The patch of target our binder covers is a mixed one: an oily stretch of loop beside helices that carry both greasy and charged side chains. It belongs to a KH type-2 domain-containing protein from Pentapetalae, a large group of flowering plants. KH domains are best known for binding single-stranded nucleic acids.

Target sequence: MHKEAVKRPWDEDPFTLTEEVMKNISLEVVREKLLDHVHQEIPYNIEHRLVDWKELRDSSLRIEQHFITPKMSQRKILVGKKGSKIGRIGLEANEELRSIFKRNVHLILMVRLKS

The binder is a small helical protein of 94 residues, and we begin from this version.

Starting binder: SIEEIKKYLKKIRKIAKILKDNPNLSDKEVEKLFKELLELLKKAKKEIKENKDDPEGQELKNRFLIRIQIDAIAFGYYSPEFIKELSKVFKEFQ

Predicted complex (target, then binder):
């Protein structure tokens, strides 16, 4: 019988889509796209932070995340020629997040060098 | 091993993407993909438990749990059996 899965399984279990859960999902999706496009040890040695999260008036989400790299060479690899790699990561993550959250997402990714 | 966990997580994502991107799959194809996805989830769970003392294993556990949440949101409507298994796995790691 379908009583638990059909009606409201999410309201009473860990799969409720709270803002905290949404933030965690946004970080994981971006990290997955990073791993798709950046190889070797770089994705495992950089910091990744959620910097800003805003729900706009039209119900879209503005999400800003930063990658912080310890070396300039890593930053250059992550950014790619004319920003092509970070741009592809951002585009693919944005598309998936829109699908998951069922609303528009404006994802901003920046790559910073650690001080 | 840590590498096996990474491999299983990558495969889970690929199957989830196939299910999401191909709404015209037959019921038989969909059922086969969900069974494969469940098998990979169980394999990933086992490997994560066997590596619980490795700091990288703990990080992969957290990422696995978030992947479970994503798949539950995406597929909970289509497979009550799948959602039941995901809830069980999620609670086991609490």
């Amino acid at each position: 019988m379908h009583k638990e899965a059909v009606k409201r399984p999410w309201d009473e279990d860990p799969f409720t889509l709270t803002e905290e859960v949404m933030k965690n999902i946004s970080l994981e999706v971006v990290r997955e796209k990073l791993l798709d496009h950046v190889h070797q040890e770089i994705p495992y040695n950089i910091e990744h932070r959620l910097v800003d999260w805003k729900e706009l008036r039209d119900s879209s989400l503005r999400i800003e995340q930063h990658f912080i790299t310890p070396k300039m060479s890593q930053r250059k690899i992550l950014v790619g020629k004319k920003g092509s790699k970070i741009g592809r990561i951002g585009l693919e993550a944005n598309e998936e997040l829109r699908s998951i959250f069922k609303r528009n997402v404006h994802l901003i990714l920046m790559v910073r060098l650690k001080s | 091993s840590i590498e096996e966990i990474k491999k299983y997580l990558k495969k889970i994502r690929k199957i989830a993407k196939i299910l999401k991107d191909n709404p015209n799959l037959s019921d038989k194809e969909v059922e086969k993909l969900f069974k494969e996805l469940l098998e990979l989830l169980k394999k990933a769970k086992k490997e994560i438990k066997e590596n619980k003392d490795d700091p990288e294993g703990q990080e992969l556990k957290n990422r696995f749990l978030i992947r479970i949440q994503i798949d539950a949101i995406a597929f909970g409507y289509y497979s009550p059996e799948f959602i039941k298994e995901l809830s069980k796995v999620f609670k086991e790691f609490q």

On the target, Pro14, Phe15 and Leu17 form the loop part of the site. The helices add Asn24, Ile25 and Ile100, along with the acidic Glu28, Glu32, Asp36 and Glu96 and the basic Arg31 and Lys33. The binder meets them mostly through its third helix, with help from helices 1 and 4. Its Arg67 forms salt bridges with target Glu32 and Glu96, its Ile66 and Ile70 lie against Ile25, and its Phe90 sits on Phe15.

All the structures and binding outcomes here are computed estimates, and only experiments could confirm them. Each trial starts from the best design so far.

## Trial 1: Tyr77Arg

In the Tyr77Arg variant, the binder's hold on the target is predicted to be stronger, so this becomes the best design so far. Tyr77, on binder helix 3, has no steady target contact. Arg77 comes near target Lys102, and two positive charges should repel, so that contact doesn't explain the gain. The whole binder also shifts in its predicted pose, which may matter more.

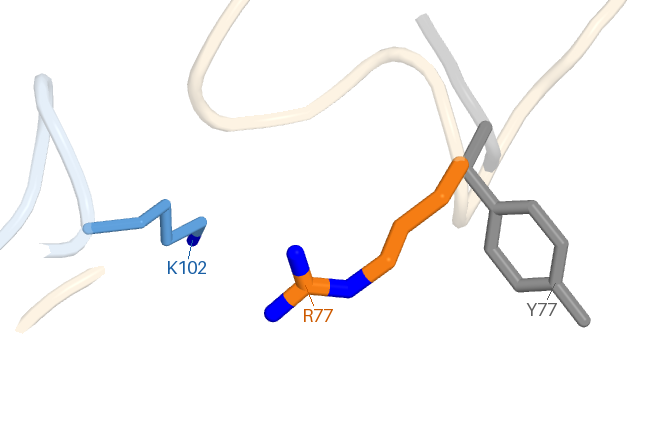
Tyr77Arg on the binder, old side chain gray and new one orange, with target Lys102 in blue. Dashes in these pictures mark polar contacts in a single prediction; the description keeps to bonds found in a majority of the models.

## Trial 2: Ala72Asp

With Ala72Asp installed, the binder is expected to prove far inferior, and the replacement is dropped. Ala72, on helix 3, is a small side chain resting against target Phe15. For Asp72 the model settles on no reliable placement, so there are no new contacts to read. A likely reason is that a charged group is a poor partner for the oily Phe15.

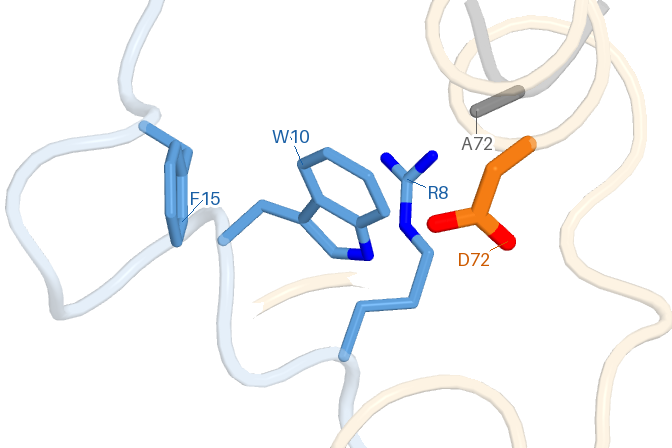
Ala72Asp on the binder, with target residues Arg8, Trp10 and Phe15.

## Trial 3: Ile83Val/Leu86Asn

Checked in silico, Ile83Val/Leu86Asn looks like a binder downgrade, a plain one, and the best design so far stands. Both positions are on helix 4. Ile83 has no steady contact, and Val83 only grazes target Phe15. Leu86 lies against Phe15, and so does Asn86, but the binder's Ile68 loses its own contact with that ring. Polar Asn probably suits Phe15 less well than Leu does, though the pair was tested together.

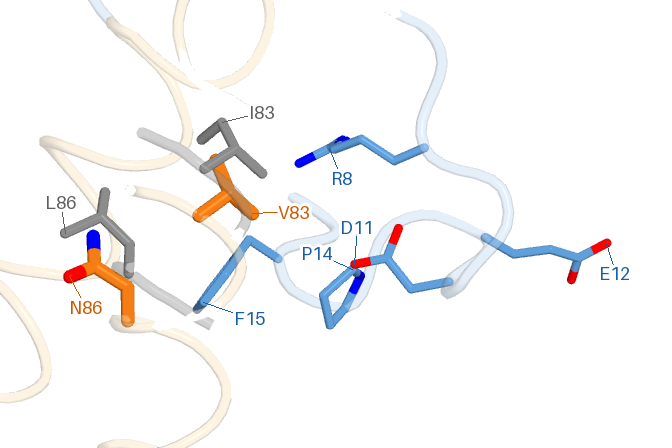
Ile83Val and Leu86Asn on the binder, with target residues Arg8, Asp11, Glu12, Pro14 and Phe15.

## Trial 4: Ile66Val/Phe90Tyr

In the Ile66Val/Phe90Tyr variant, the binder's hold on the target is predicted to be stronger, and both replacements are carried forward. On helix 3, Ile66 touches target Ile25 and Glu28; Val66 keeps both and adds Asn24. On helix 4, Phe90 sits on Phe15, while Tyr90 covers Pro14 as well. Lys6 of the binder also gains contact with target Tyr44. Tyr keeps the aromatic ring that suits this loop, but we can't say which replacement earns the gain.

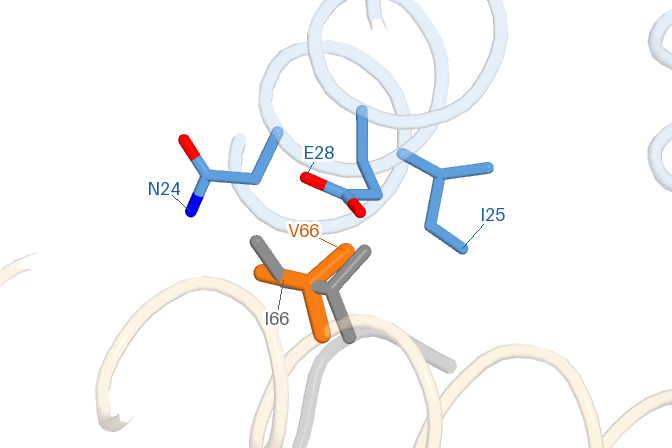
Ile66Val on the binder, with target residues Asn24, Ile25 and Glu28.

## Trial 5: Glu39Lys/Phe64Leu

With Glu39Lys/Phe64Leu installed, the binder is predicted to prove superior, and the pair joins the best design so far. Position 39 is on helix 2 and position 64 on helix 3. None of the four side chains, old or new, makes a steady target contact. The interface therefore doesn't explain the improvement. An effect within the binder itself is possible, but nothing here shows it.

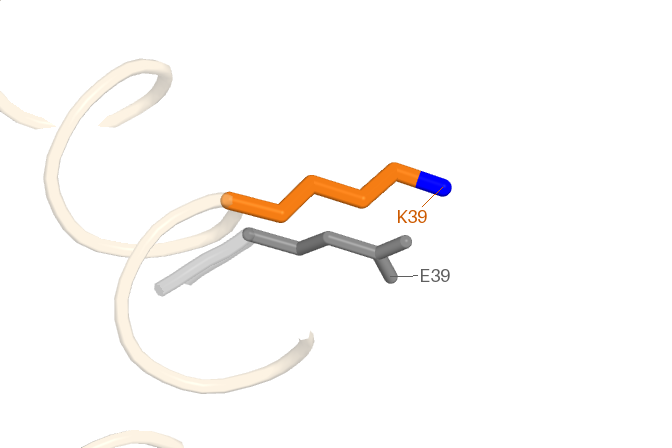
Glu39Lys on the binder, with no target residue close enough to be drawn.

## Trial 6: Ser87Ala

Checked in silico, Ser87Ala looks like a wash, and the best design so far stays as it is. Ser87, on helix 4, rests against target Phe15, and Ala87 does the same. The two side chains are close in size, and losing one hydroxyl seems to matter little against an aromatic ring.

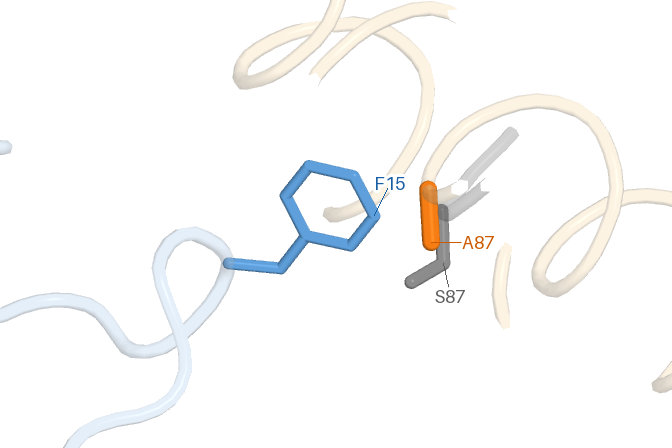
Ser87Ala on the binder, with target Phe15.

## Trial 7: Asp27Pro/Arg67Asn

In the Asp27Pro/Arg67Asn variant, the binder's hold on the target is predicted to be far weaker, so neither replacement is kept. Asp27, on helix 2, has no steady target contact, and nor does Pro27. Arg67, on helix 3, is different: it bridges target Glu32 and Glu96. Asn67 instead packs against Glu28 and hydrogen-bonds to it, and binder Arg13 loses its salt bridge with Glu32. Asn carries no charge to answer those acids, which may be the cause, but a proline in a helix is also a suspect.

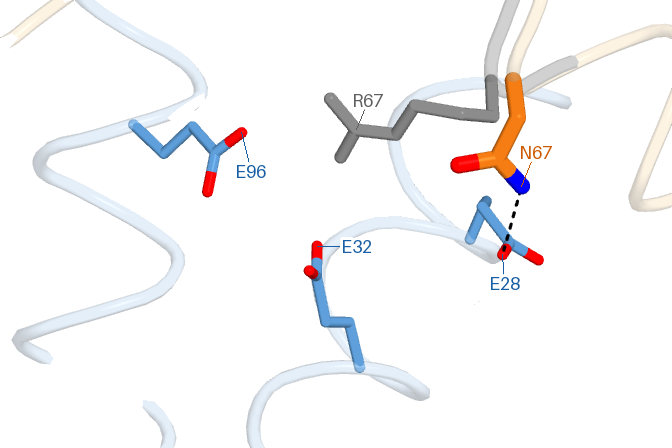
Arg67Asn on the binder, in the variant that also carries Asp27Pro, with target residues Glu28, Glu32 and Glu96.

## Trial 8: Arg67Asn

With Arg67Asn installed by itself, the binder is predicted to prove far inferior, and the best design so far keeps its Arg. Both salt bridges, to target Glu32 and Glu96, are gone again, replaced by a hydrogen bond to Glu28. Around it, binder Arg13 trades its salt bridge with Asp36 for one with Glu96, and Gln69 picks up Val21. Those gains don't make up the predicted loss. With no proline present, the missing positive charge is the likely reason.

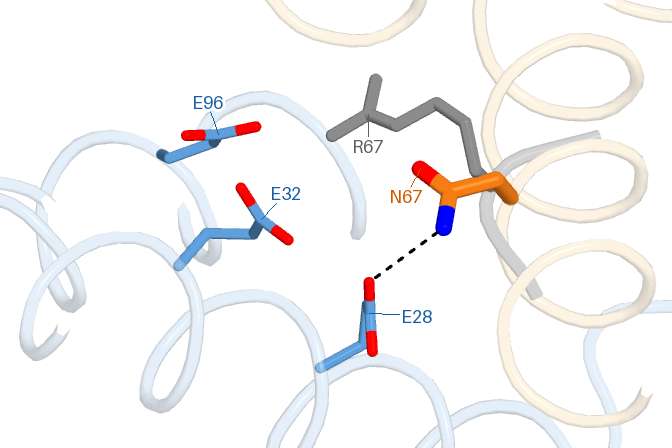
Arg67Asn alone on the binder, with target residues Glu28, Glu32 and Glu96.

## Trial 9: Glu59Phe/Phe82Tyr

Checked in silico, Glu59Phe/Phe82Tyr looks like a severe binder downgrade, and it isn't carried forward. Glu59, on helix 3, forms a salt bridge with target Arg31. Phe59 still lies against Arg31, but without a charge to pair with it. Position 82, on helix 4, has no steady contact before or after. Elsewhere, binder Arg63 loses Arg31 and Leu86 loses Phe15. The lost charge pair is a plausible cause, though Phe82Tyr can't be ruled out.

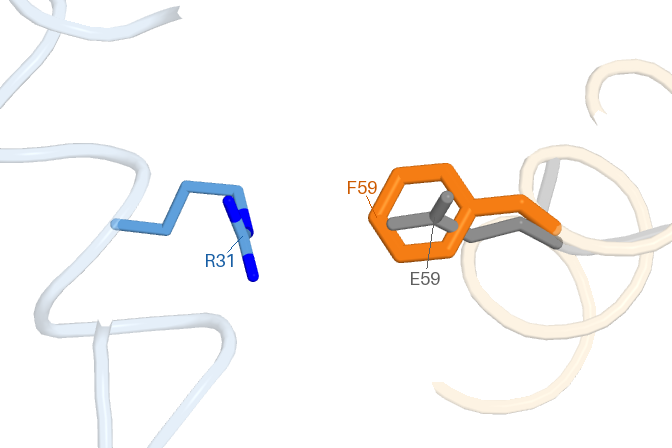
Glu59Phe, with the old binder laid onto the new pose, and target Arg31.

## Trial 10: Lys45Arg/Ser87Ala

In the Lys45Arg/Ser87Ala variant, the binder's hold on the target is predicted to be unchanged, and the best design so far remains. Position 45, on helix 2, has no steady target contact with either side chain, and both are positively charged. Ala87 again rests on target Phe15 just as Ser87 does. Two mild swaps, one of them away from the interface, fit a flat result.

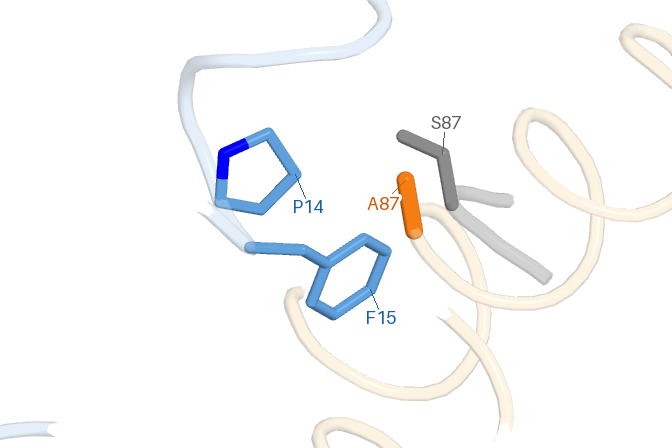
Ser87Ala on the binder, in the variant that also carries Lys45Arg, with target residues Pro14 and Phe15.

## Trial 11: Arg13Asn/Tyr90Phe

With Arg13Asn/Tyr90Phe installed, the binder is expected to prove equivalent, and the best design so far is kept. Arg13, on helix 1, packs on target Glu32 and forms salt bridges with Glu32 and Asp36, but it also sits near the like-charged Lys33. Asn13 keeps only the packing. Perhaps relief from Lys33 offsets part of the lost attraction. Phe90 covers Pro14 and Phe15 just as Tyr90 does, and binder Ile70 gains Glu28. Opposing effects from the two replacements could also be hidden here.

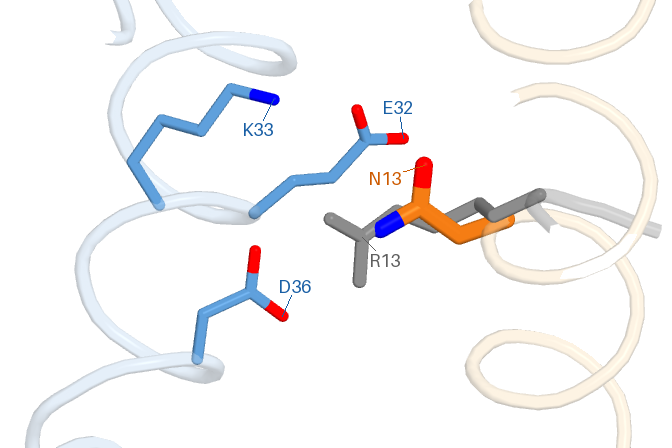
Arg13Asn on the binder, with target residues Glu32, Lys33 and Asp36.

## Trial 12: Leu86Lys

Checked in silico, Leu86Lys looks like a heavy binder downgrade, and Leu86 stays. Leu86 lies against target Phe15, whereas Lys86 leaves that ring and makes only a faint contact with Pro14. The neighbors suffer too: binder Ile68 and Gln69 lose Phe15, and Tyr90 loses Pro14. Putting a charge where an oily side chain met an aromatic one is the likely trouble.

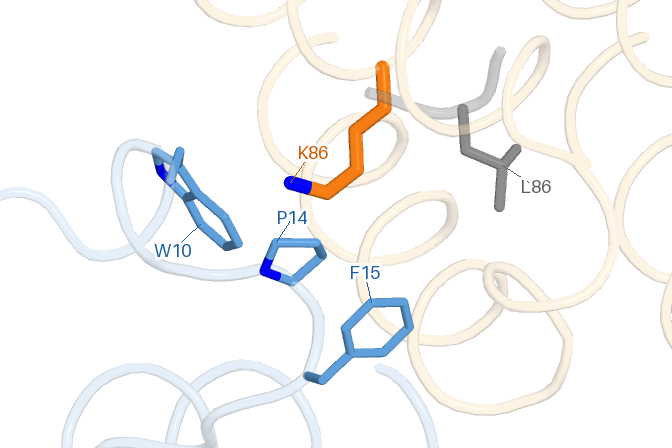
Leu86Lys on the binder, with target residues Trp10, Pro14 and Phe15.

## Trial 13: Asp27Pro

In the Asp27Pro variant, the binder's hold on the target is predicted to be unchanged, and the best design so far goes on without it. Neither Asp27 nor Pro27 has a steady target contact, which fits the result. It also helps us read the earlier pairing with Arg67Asn: the proline costs little alone, so the large predicted loss there most likely came from position 67.

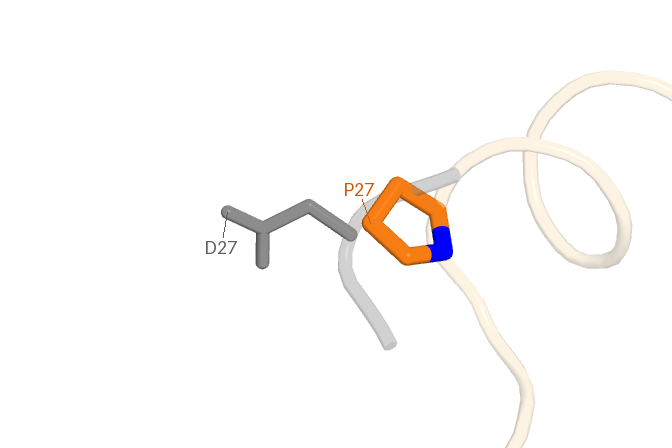
Asp27Pro on the binder, with no target residue close enough to be drawn.

## Trial 14: Val66Leu/Ile73Met

With Val66Leu/Ile73Met installed, the binder is predicted to prove far inferior, and both replacements are dropped. Val66 touches target Asn24, Ile25 and Glu28; Leu66 loses Ile25. Ile73, also on helix 3, touches Phe15 and Leu17; Met73 keeps Leu17 and swaps Phe15 for Ile100. All four side chains are oily, so shape is the likelier issue than polarity. The two can't be separated.

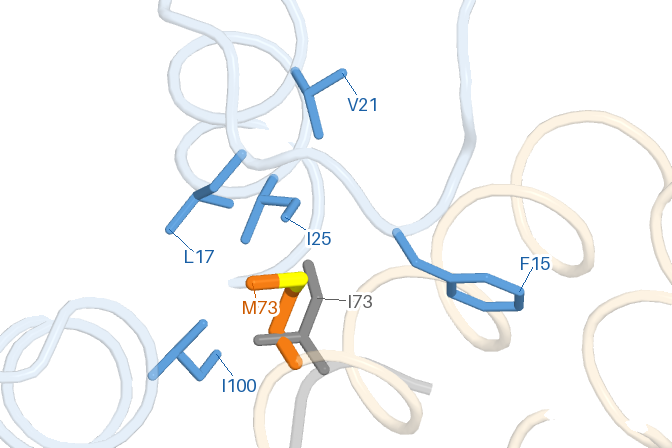
Ile73Met on the binder, with target residues Phe15, Leu17, Val21, Ile25 and Ile100.

## Trial 15: Ile70Phe/Ser87Ile

Checked in silico, Ile70Phe/Ser87Ile looks like a large binder downgrade, and the best design so far is unchanged. Ile70, on helix 3, packs on target Ile25, and Phe70 reaches both Ile25 and Ile100. Ile87 touches Asp13 as well as Phe15. So contacts are added, yet the predicted pose shifts. Both new side chains are bulkier, and one or both may be too big for the space.

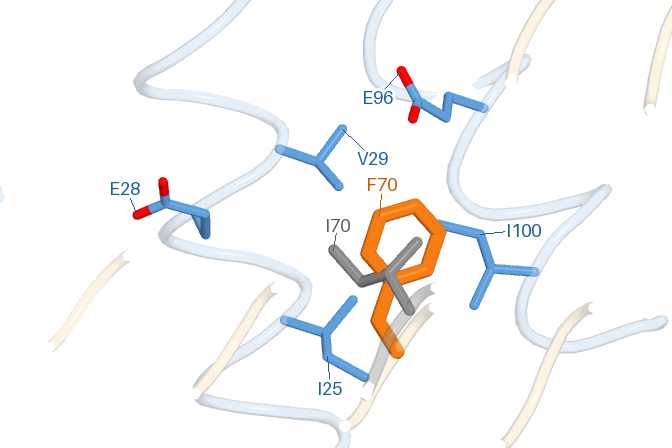
Ile70Phe on the binder, with target residues Ile25, Glu28, Val29, Glu96 and Ile100.

## Trial 16: Ile70Leu/Leu86Arg

In the Ile70Leu/Leu86Arg variant, the binder's hold on the target is predicted to be far weaker, and neither replacement is kept. Ile70 had packed on target Ile25 and Leu86 on Phe15, but the model gives no trustworthy placement for Leu70 or Arg86. A charge facing Phe15 is a likely problem, as it was with Lys86. What Ile70Leu adds is unknown.

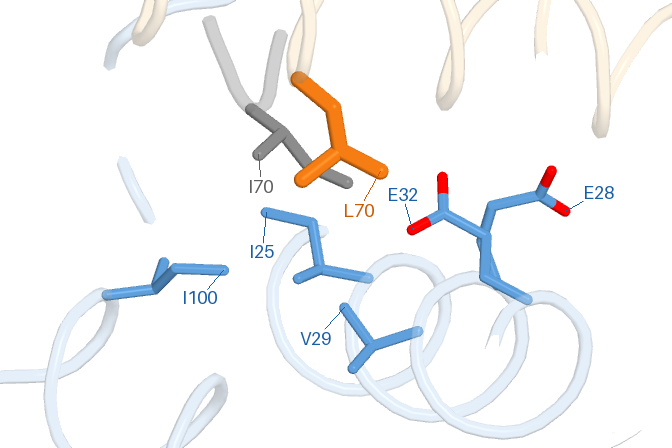
Ile70Leu on the binder, with target residues Ile25, Glu28, Val29, Glu32 and Ile100.

## What this target wants

The overall best is the design reached in trial 5, carrying Tyr77Arg, Ile66Val/Phe90Tyr and Glu39Lys/Phe64Leu. It is predicted to bind far better than the starting binder.

Final binder: SIEEIKKYLKKIRKIAKILKDNPNLSDKEVEKLFKELLKLLKKAKKEIKENKDDPEGQELKNRLLVRIQIDAIAFGRYSPEFIKELSKVYKEFQ

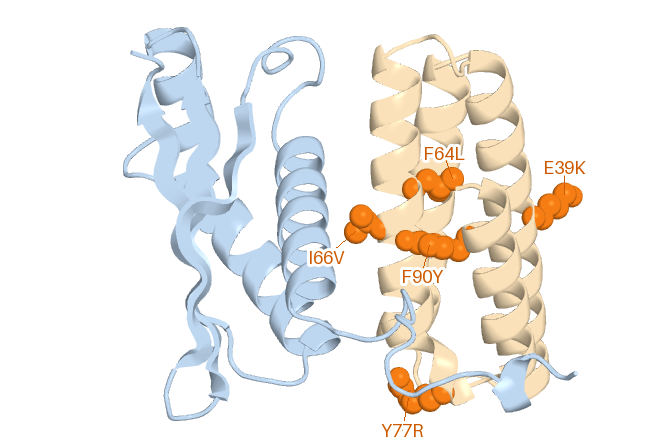
The whole final complex, target pale blue and binder pale orange, with the side chains that differ from the start as orange spheres.

The predictions favor a binder that treats the loop and the helices differently. Around target Phe15, they favor oily or small side chains: Leu at 86, Ala at 72, and Ser or Ala at 87. Charge does badly here, as Asp72 and Lys86 each show alone. Position 90 wants an aromatic ring, and Tyr or Phe may serve.

Against the acidic helices, Arg67 is the clearest requirement, since losing its charge is costly even as a single replacement. Glu59 probably matters too, as the partner of target Arg31, but it was only tested alongside another change. Arg13 looks more negotiable, with the same caution.

Between these zones, keep Val66, Ile70 and Ile73. Other oily side chains there came with large predicted losses, though always in pairs. Finally, positions away from the interface still count: the changes at 39 and 64 are predicted to help together, for reasons the contacts don't reveal.